# Fitting a helical minibinder to a NADAR domain

A charged protein surface poses an awkward problem, because water already solvates it well and a binder must repay whatever solvation it removes. The site on this NADAR domain-containing protein, from Agaricomycetes incertae sedis, combined helices rich in arginine with strands and loops bearing acidic groups. Aliphatic side chains lay among both. The binder was a 65-residue, three-helix miniprotein.

Target sequence: MAAFIQNILVVLPGFSSAETTHHPSSTVGSGDPIYFFDSDKPYFEFTNFSDHIVEYHDLIYPTAEHLFQAFKFMDTDPALAERIRRLPTARMAQQEARKQAHRQRPDWLNVNVSMMDKVLKRKFSQHRSLRHMLRNTGSRELIEDSPIDSFWGIGSDGRGRNELGKALMRLREGLQARRRH

Starting binder: MEEELTEEELEERKRKRLKRAADYMKGSPPHQQKQVREYLKETDKDISDSDADDRKDVLWLEEND

The two are predicted to dock like this:
Amino acid sequence: MAAFIQNILVVLPGFSSAETTHHPSSTVGSGDPIYFFDSDKPYFEFTNFSDHIVEYHDLIYPTAEHLFQAFKFMDTDPALAERIRRLPTARMAQQEARKQAHRQRPDWLNVNVSMMDKVLKRKFSQHRSLRHMLRNTGSRELIEDSPIDSFWGIGSDGRGRNELGKALMRLREGLQARRRH
Amino acid sequence: MEEELTEEELEERKRKRLKRAADYMKGSPPHQQKQVREYLKETDKDISDSDADDRKDVLWLEEND
Repeated sequence: MAAFIQNILVVLPGFSSAETTHHPSSTVGSGDPIYFFDSDKPYFEFTNFSDHIVEYHDLIYPTAEHLFQAFKFMDTDPALAERIRRLPTARMAQQEARKQAHRQRPDWLNVNVSMMDKVLKRKFSQHRSLRHMLRNTGSRELIEDSPIDSFWGIGSDGRGRNELGKALMRLREGLQARRRH
Repeated sequence: MEEELTEEELEERKRKRLKRAADYMKGSPPHQQKQVREYLKETDKDISDSDADDRKDVLWLEEND
């Protein structure tokens, strides 16, 4: 339930049986891409919809999605941002923000990626298991396999921008650059 | 330097986190209360553990928002 009502690509969610081969990739430091999206598969935790609390400015947001959607309104309509924060589910937060899009900050399309970076920095600063999981992906490509979202994920044709995956990989690079030797 | 927290700073972080969690859990359904309690256990370990490299990662992430 990470996206819209059209989550059809996950009807038969299996792991790729391709992982049964014992041959490593030909490129050290590179592995098979990680596709993430479905709540019943590995790496769902990288989506904004996982049950990971994010604290921001002394308030708790139930998921990264709540905070991300609240950012659309936080400065221009704080009452709406607060209502979104208190909604029971990430899906409801997303739906409400979509319904109220005419009220969002006017520069949202200019800052949406940087705001996602901010959400992810907070999420990963506050959840050690997520930092370890992200570091352990090494240099593998991270791909949000959303059948619907072609901006944050790769969309139904696989040609989407994958901006969420790119943001996660930027965050991973920062963590790796600060490692001790 | 600023990349290492004193014991007093660690205790203040714990205190603030507990207060925010308590405030949120008022009026929250049981599932969300459980979610918050599990969050508190995880973040307390991440901040108070002796893993200095992980604490530095946390501080770096917080300063770059």

All structures and binding outcomes here were computed, and none was checked by experiment. Substitutions always refer to the binder. Each trial was made on, and compared with, the working design, the best one up to that point.

## Trial 1: Asp54→Ser + Asp57→Tyr

In silico, Asp54→Ser + Asp57→Tyr left affinity for the target about the same. These helix 3 aspartates had between them formed salt bridges with target Arg128, Arg131 and Arg135. Ser54 only grazed target Arg179, while Tyr57 lay against target Leu175 and Arg178. The added packing may have offset the lost charge pairs. The starting binder remained the working design.

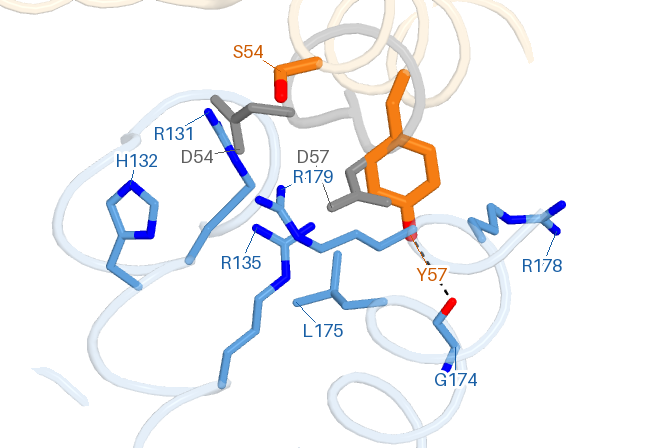
Asp54→Ser + Asp57→Tyr near target Arg131, Arg135, Leu175 and Arg178, with old side chains gray, new ones orange and target residues blue. Throughout, dashed lines are the polar contacts of just the one model drawn; the text goes by what most predictions agree on, which may be fewer bonds.

## Trial 2: Tyr24→Leu + Trp60→Phe

The Tyr24→Leu + Trp60→Phe substitutions were predicted to reduce affinity. In helix 1, Leu24 kept target Ile60 but exchanged target Arg86 for Asp58. In helix 3, Phe60 kept target Gly174 and Arg178 but lost Leu175. Either smaller side chain could have covered too little surface, and the pair was dropped.

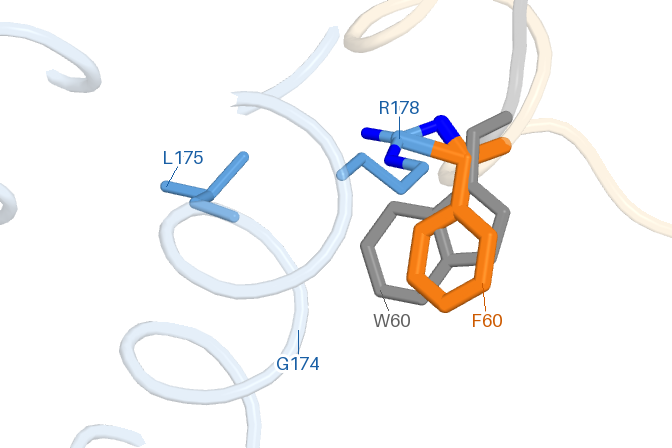
Trp60→Phe beside target Gly174, Leu175 and Arg178.

## Trial 3: Leu61→Thr

A helix 3 change, Leu61→Thr, greatly weakened modelled binding and was discarded. The leucine had nestled among target Lys121, Phe124, Ser125, Leu171 and Leu175, whereas the variant could not be placed reliably on the target. Threonine, shorter and more polar, probably could not fill this largely hydrophobic hollow.

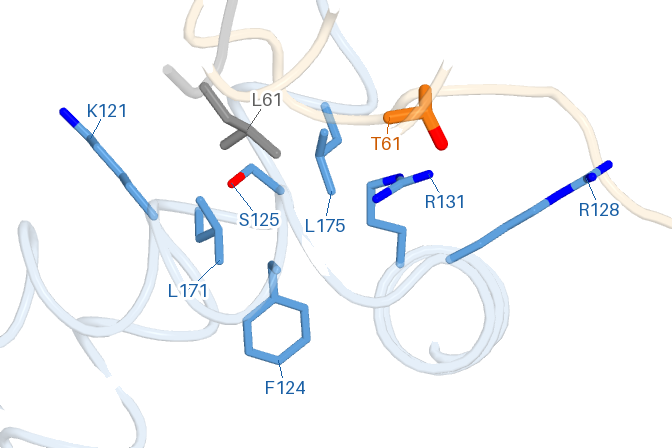
Leu61→Thr laid onto the earlier pose, among target Lys121, Phe124, Leu171 and Leu175.

## Trial 4: Asp57→Tyr + Glu62→Arg

In silico, Asp57→Tyr + Glu62→Arg lowered affinity and was not kept. Asp57 had paired with target Arg135, and Glu62 had brushed target Ser125. No dependable pose emerged. Tyr57 had been tolerated alongside Ser54, so suspicion fell on adding arginine near a basic surface, although that change was not isolated.

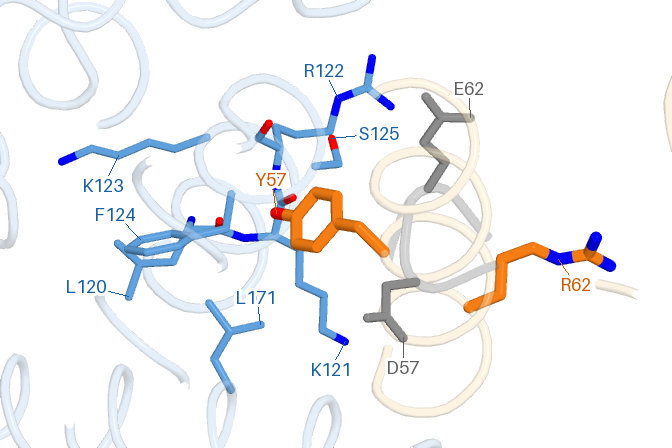
Asp57→Tyr + Glu62→Arg laid onto the earlier pose, with target Lys121, Arg122 and Ser125.

## Trial 5: Asp23→Glu + Val58→Ile

The Asp23→Glu + Val58→Ile substitutions were predicted to enhance affinity. Asp23 in helix 1 had lacked a steady partner, but Glu23 reached target Arg85 to form a salt bridge. In helix 3, Ile58 packed against target Arg131, which valine had scarcely met. Each added a carbon, and either extension could have helped. Both entered the working design.

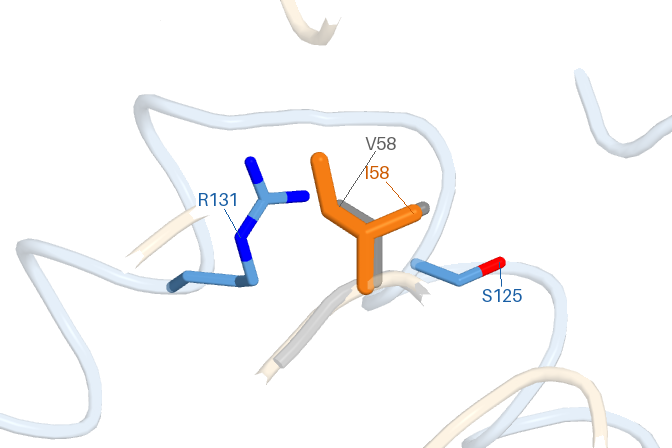
Val58→Ile beside target Ser125 and Arg131.

## Trial 6: Leu61→Thr + Asp65→Trp

Near the binder's C-terminus, Leu61→Thr + Asp65→Trp sharply weakened computed binding and was rejected. Leu61 had filled its hollow, Asp65 had made no lasting contact, and the variant's placement was uncertain. Thr61 alone had been similarly costly, so the terminal tryptophan evidently offered no rescue.

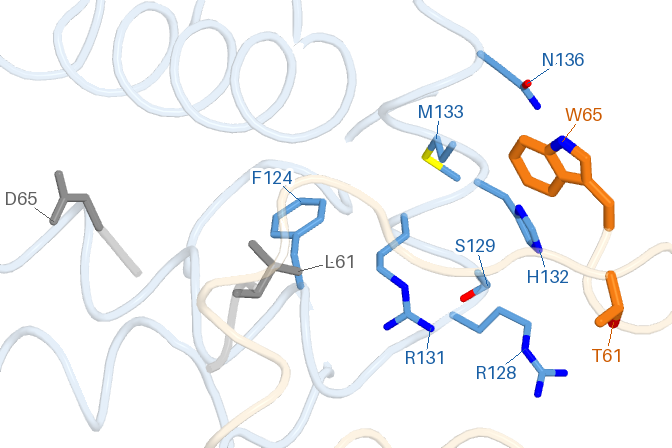
Leu61→Thr + Asp65→Trp laid onto the earlier pose, with target Phe124, Arg128 and Arg131.

## Trial 7: Ile58→Arg + Leu61→Tyr

In silico, Ile58→Arg + Leu61→Tyr lowered affinity markedly and was set aside. The original residues had packed on target Arg131 and in the hollow by target Phe124, respectively. With no trustworthy pose, the cause remained conjectural: Arg58 might have been repelled by the target arginine, or Tyr61 might have been too bulky.

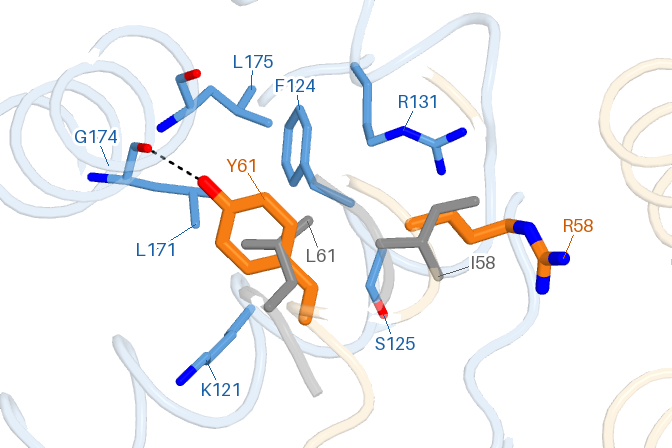
Ile58→Arg + Leu61→Tyr near target Phe124, Arg131, Leu171 and Leu175.

## Trial 8: Arg20→Lys + Asp46→Leu

The Arg20→Lys + Asp46→Leu substitutions were predicted to reduce affinity greatly. In helix 1, Lys20 kept the salt bridge to target Glu55 but lost the one to Asp58, along with packing on target Ile60. In helix 2, Asp46 had hydrogen-bonded to the backbone of target His127 and Arg128, which a leucine side chain cannot do, though its main chain bonded to Arg128. Neither change could be blamed alone, and both were dropped.

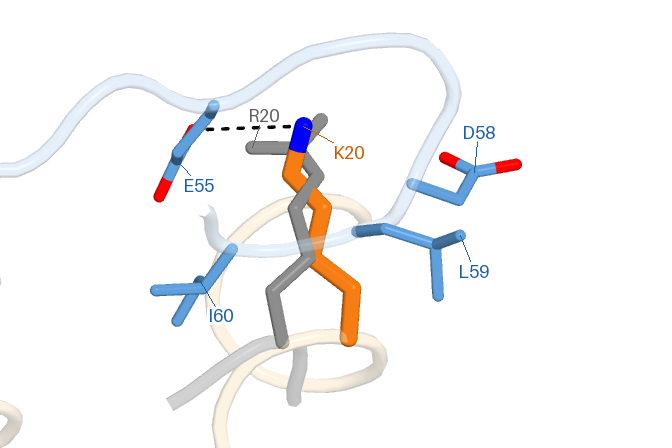
Arg20→Lys beside target Glu55, Asp58 and Ile60.

## Trial 9: Ser28→Arg

A change in the loop after helix 1, Ser28→Arg, weakened modelled binding and was not retained. Serine had lightly touched target Arg86, whereas arginine brought a positive charge close to target Arg85. Binder Tyr24 and Gly27 also lost their hold on target Arg86, suggesting that repulsion unsettled this edge.

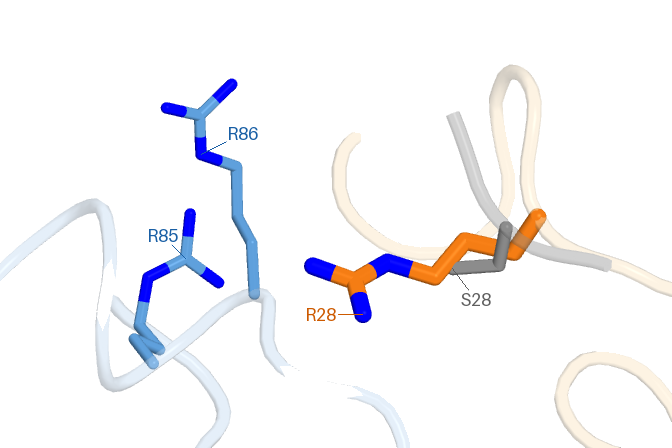
Ser28→Arg beside target Arg85 and Arg86.

## Trial 10: Glu23→Trp + Lys45→Gln

In silico, Glu23→Trp + Lys45→Gln lowered affinity steeply and was discarded. Tryptophan removed the carboxylate paired with target Arg85, while Lys45 in helix 2 had only skimmed target Arg128. No reliable pose was found. The starting binder had managed without that salt bridge, so the indole's bulk or the second change may also have mattered.

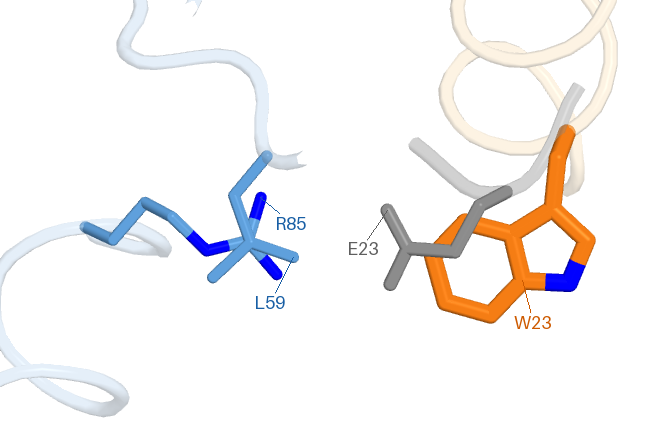
Glu23→Trp near target Leu59 and Arg85.

## Trial 11: Gly27→Tyr + Trp60→Gln

The Gly27→Tyr + Trp60→Gln substitutions were predicted to reduce affinity severely. Tyr27, in helix 1, lost glycine's backbone hydrogen bond to target Arg86. Gln60 made no steady contact where tryptophan had covered target Gly174, Leu175 and Arg178. Binder Leu61 also parted from target Phe124 and Leu171, hinting that the two neighbors supported each other. Neither substitution was kept.

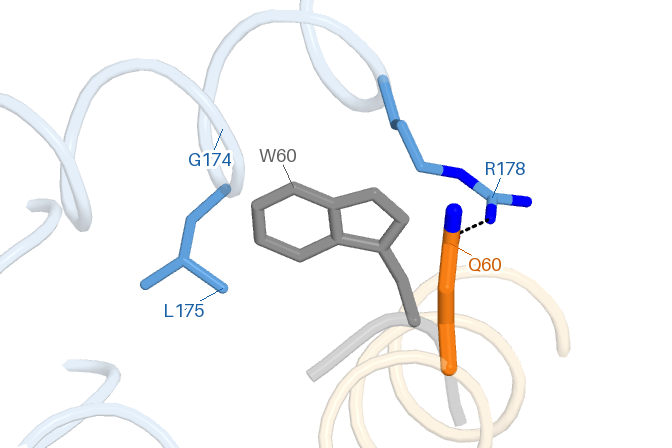
Trp60→Gln near target Gly174, Leu175 and Arg178.

## Trial 12: Trp60→Glu + Leu61→Met

At the end of helix 3, Trp60→Glu + Leu61→Met greatly weakened computed binding and was rejected. Glu60 found no stable partner, and Met61 met target Arg122 instead of occupying the hollow. The binder shifted, and its distant Arg17 lost target Glu55. The original hydrophobic pair had apparently helped fix the whole pose.

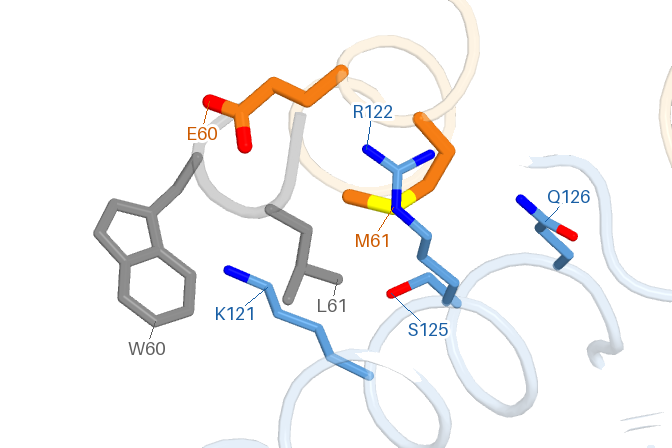
Trp60→Glu + Leu61→Met near target Lys121, Arg122 and Ser125, with the old binder laid onto the new pose.

## Trial 13: Asp54→Glu

In silico, Asp54→Glu raised affinity substantially and joined the working design. Aspartate had bridged target Arg128 and Arg131. Glutamate kept the former and gained a hydrogen bond to target His132, while binder Asp65 recovered a salt bridge with target Arg122. With charge unchanged, the extra methylene presumably positioned the carboxylate better, though the contacts hardly explained so large a gain.

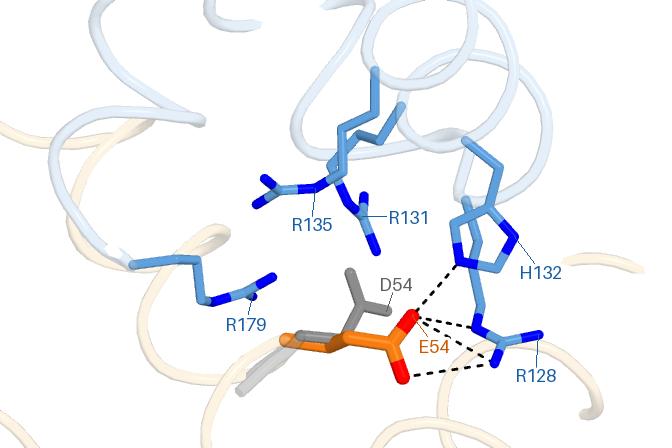
Asp54→Glu among target Arg128, Arg131 and His132.

## Trial 14: Arg20→Ala + Gln35→Arg

The Arg20→Ala + Gln35→Arg substitutions were predicted to enhance affinity, and both were carried forward. Ala20 gave up salt bridges to target Glu55 and Asp58 but sat against target Asp58, Leu59 and Ile60. In helix 2, Arg35 preserved glutamine's packing on target Ile53, and added a salt bridge to target Asp51 and a hydrogen bond to the target's Pro62 backbone. The credit could not be divided, but a charge at binder position 20 was dispensable in this combination.

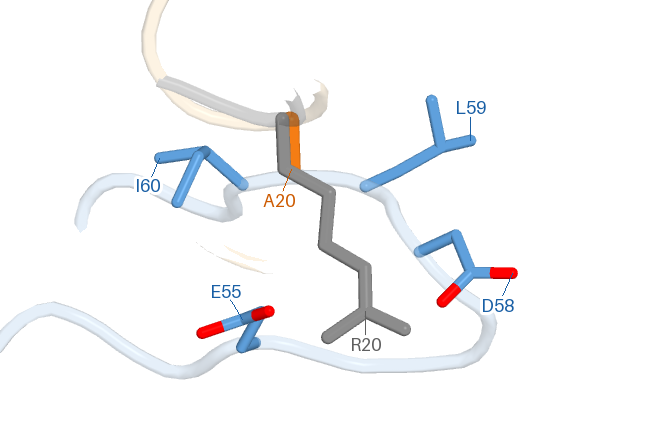
Arg20→Ala beside target Glu55, Asp58, Leu59 and Ile60.

## Trial 15: Asp49→Thr + Trp60→Asp

Two polar replacements, Asp49→Thr + Trp60→Asp, weakened modelled binding and were dropped. Like aspartate, Thr49 in helix 2 hydrogen-bonded to target Arg128. Asp60 formed a salt bridge with target Arg178 but surrendered packing on target Lys121, Leu171, Gly174 and Leu175. An ion pair was probably poor compensation for the indole's broad surface.

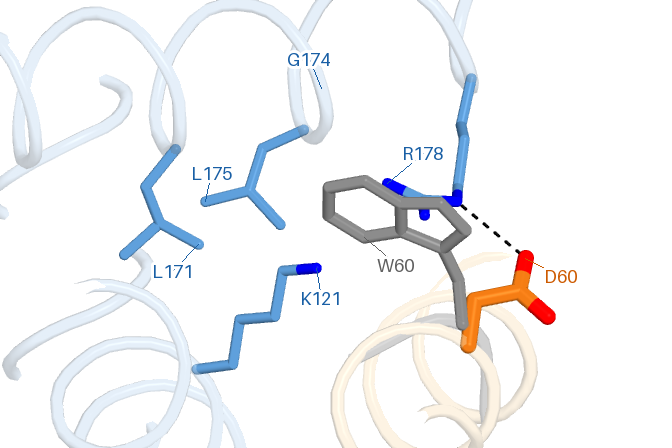
Trp60→Asp near target Leu171, Leu175 and Arg178.

## Trial 16: Glu2→Pro + Asp46→Glu

In silico, Glu2→Pro + Asp46→Glu barely altered affinity, so the working design stood. Binder position 2, near the N-terminus, had no steady contact in either form. Glu46 preserved the packing on target Arg128 and the hydrogen bond to its backbone, suggesting that either carboxylate could serve.

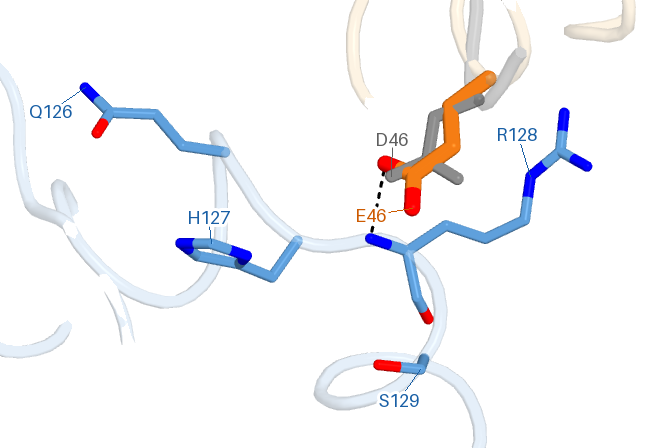
Asp46→Glu beside target His127, Arg128 and Ser129.

## Trial 17: Lys56→Leu + Ile58→Ser

The Lys56→Leu + Ile58→Ser substitutions in helix 3 were predicted to reduce affinity and were not adopted. Binder position 56 only grazed target Arg178, before and after. Ser58 exchanged packing on target Arg131 for a hydrogen bond to the target's Ser125 backbone, and binder Trp60 lost target Leu175. Reduced nonpolar contact seemed the likelier cause.

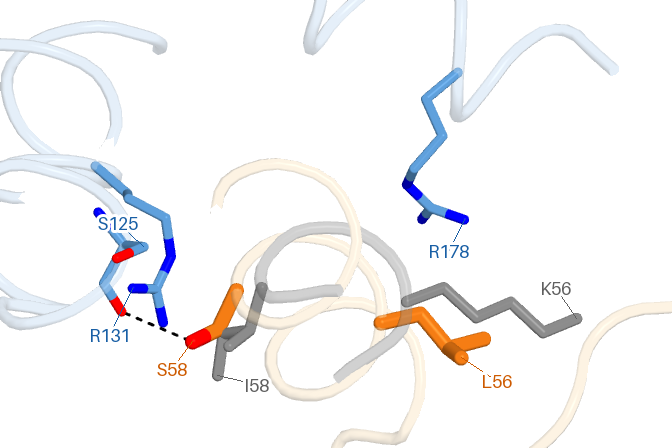
Lys56→Leu + Ile58→Ser near target Ser125, Arg131 and Arg178.

## Trial 18: Glu42→Gln + Asp53→Glu

Changes in helices 2 and 3, Glu42→Gln + Asp53→Glu, left computed binding essentially as it was and were not kept. Binder position 42 remained unengaged. Glu53 traded packing on target Arg179 for a salt bridge and a backbone hydrogen bond with target Arg178, apparently an even exchange.

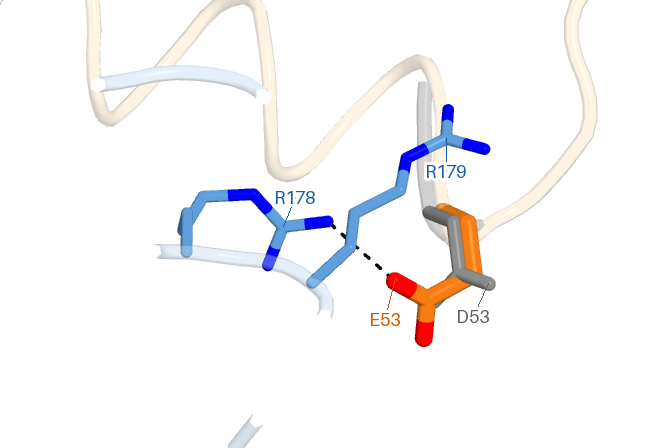
Asp53→Glu beside target Arg178 and Arg179.

## The resulting design

The best design came from trial 14 and carried Arg20→Ala + Asp23→Glu + Gln35→Arg + Asp54→Glu + Val58→Ile. Its interface was modelled with confidence, and it was predicted to bind far better than the start.

Final binder: MEEELTEEELEERKRKRLKAAAEYMKGSPPHQQKRVREYLKETDKDISDSDADERKDILWLEEND

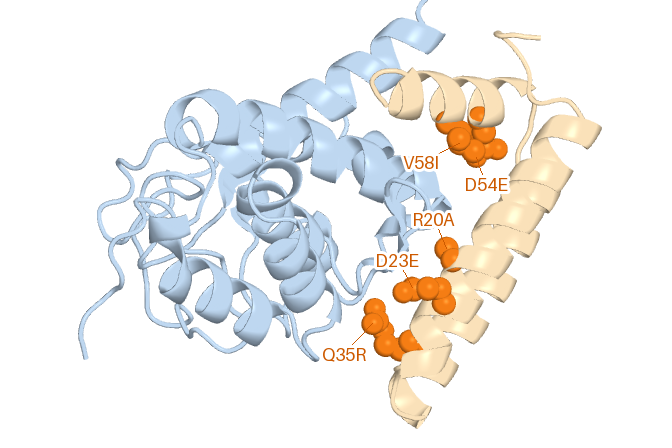
The final complex, with the target pale blue, the binder pale orange and side chains that differ from the start as orange spheres.

## What this target wants from a binder

The predictions favored a hydrophobic anchor on helix 3, with binder Leu61 in the hollow by target Leu171 and Leu175, and binder Trp60 spread over target Gly174, Leu175 and Arg178. Every variant that replaced either fared worse, although only Leu61→Thr was tested alone.

Around this anchor they favored carboxylates of suitable reach, above all binder Glu54 by target Arg128 and His132. Either acidic residue served at binder position 46, against the target's Arg128 backbone. Support for other binder residues came from paired changes: Glu23 facing target Arg85, aliphatic Ile58 on target Arg131, small Ala20 against the target's strand, and Arg35 facing target Asp51.

The predictions disfavored positive charge near target Arg85, polar replacements for the anchor, and trading broad packing for an ion pair.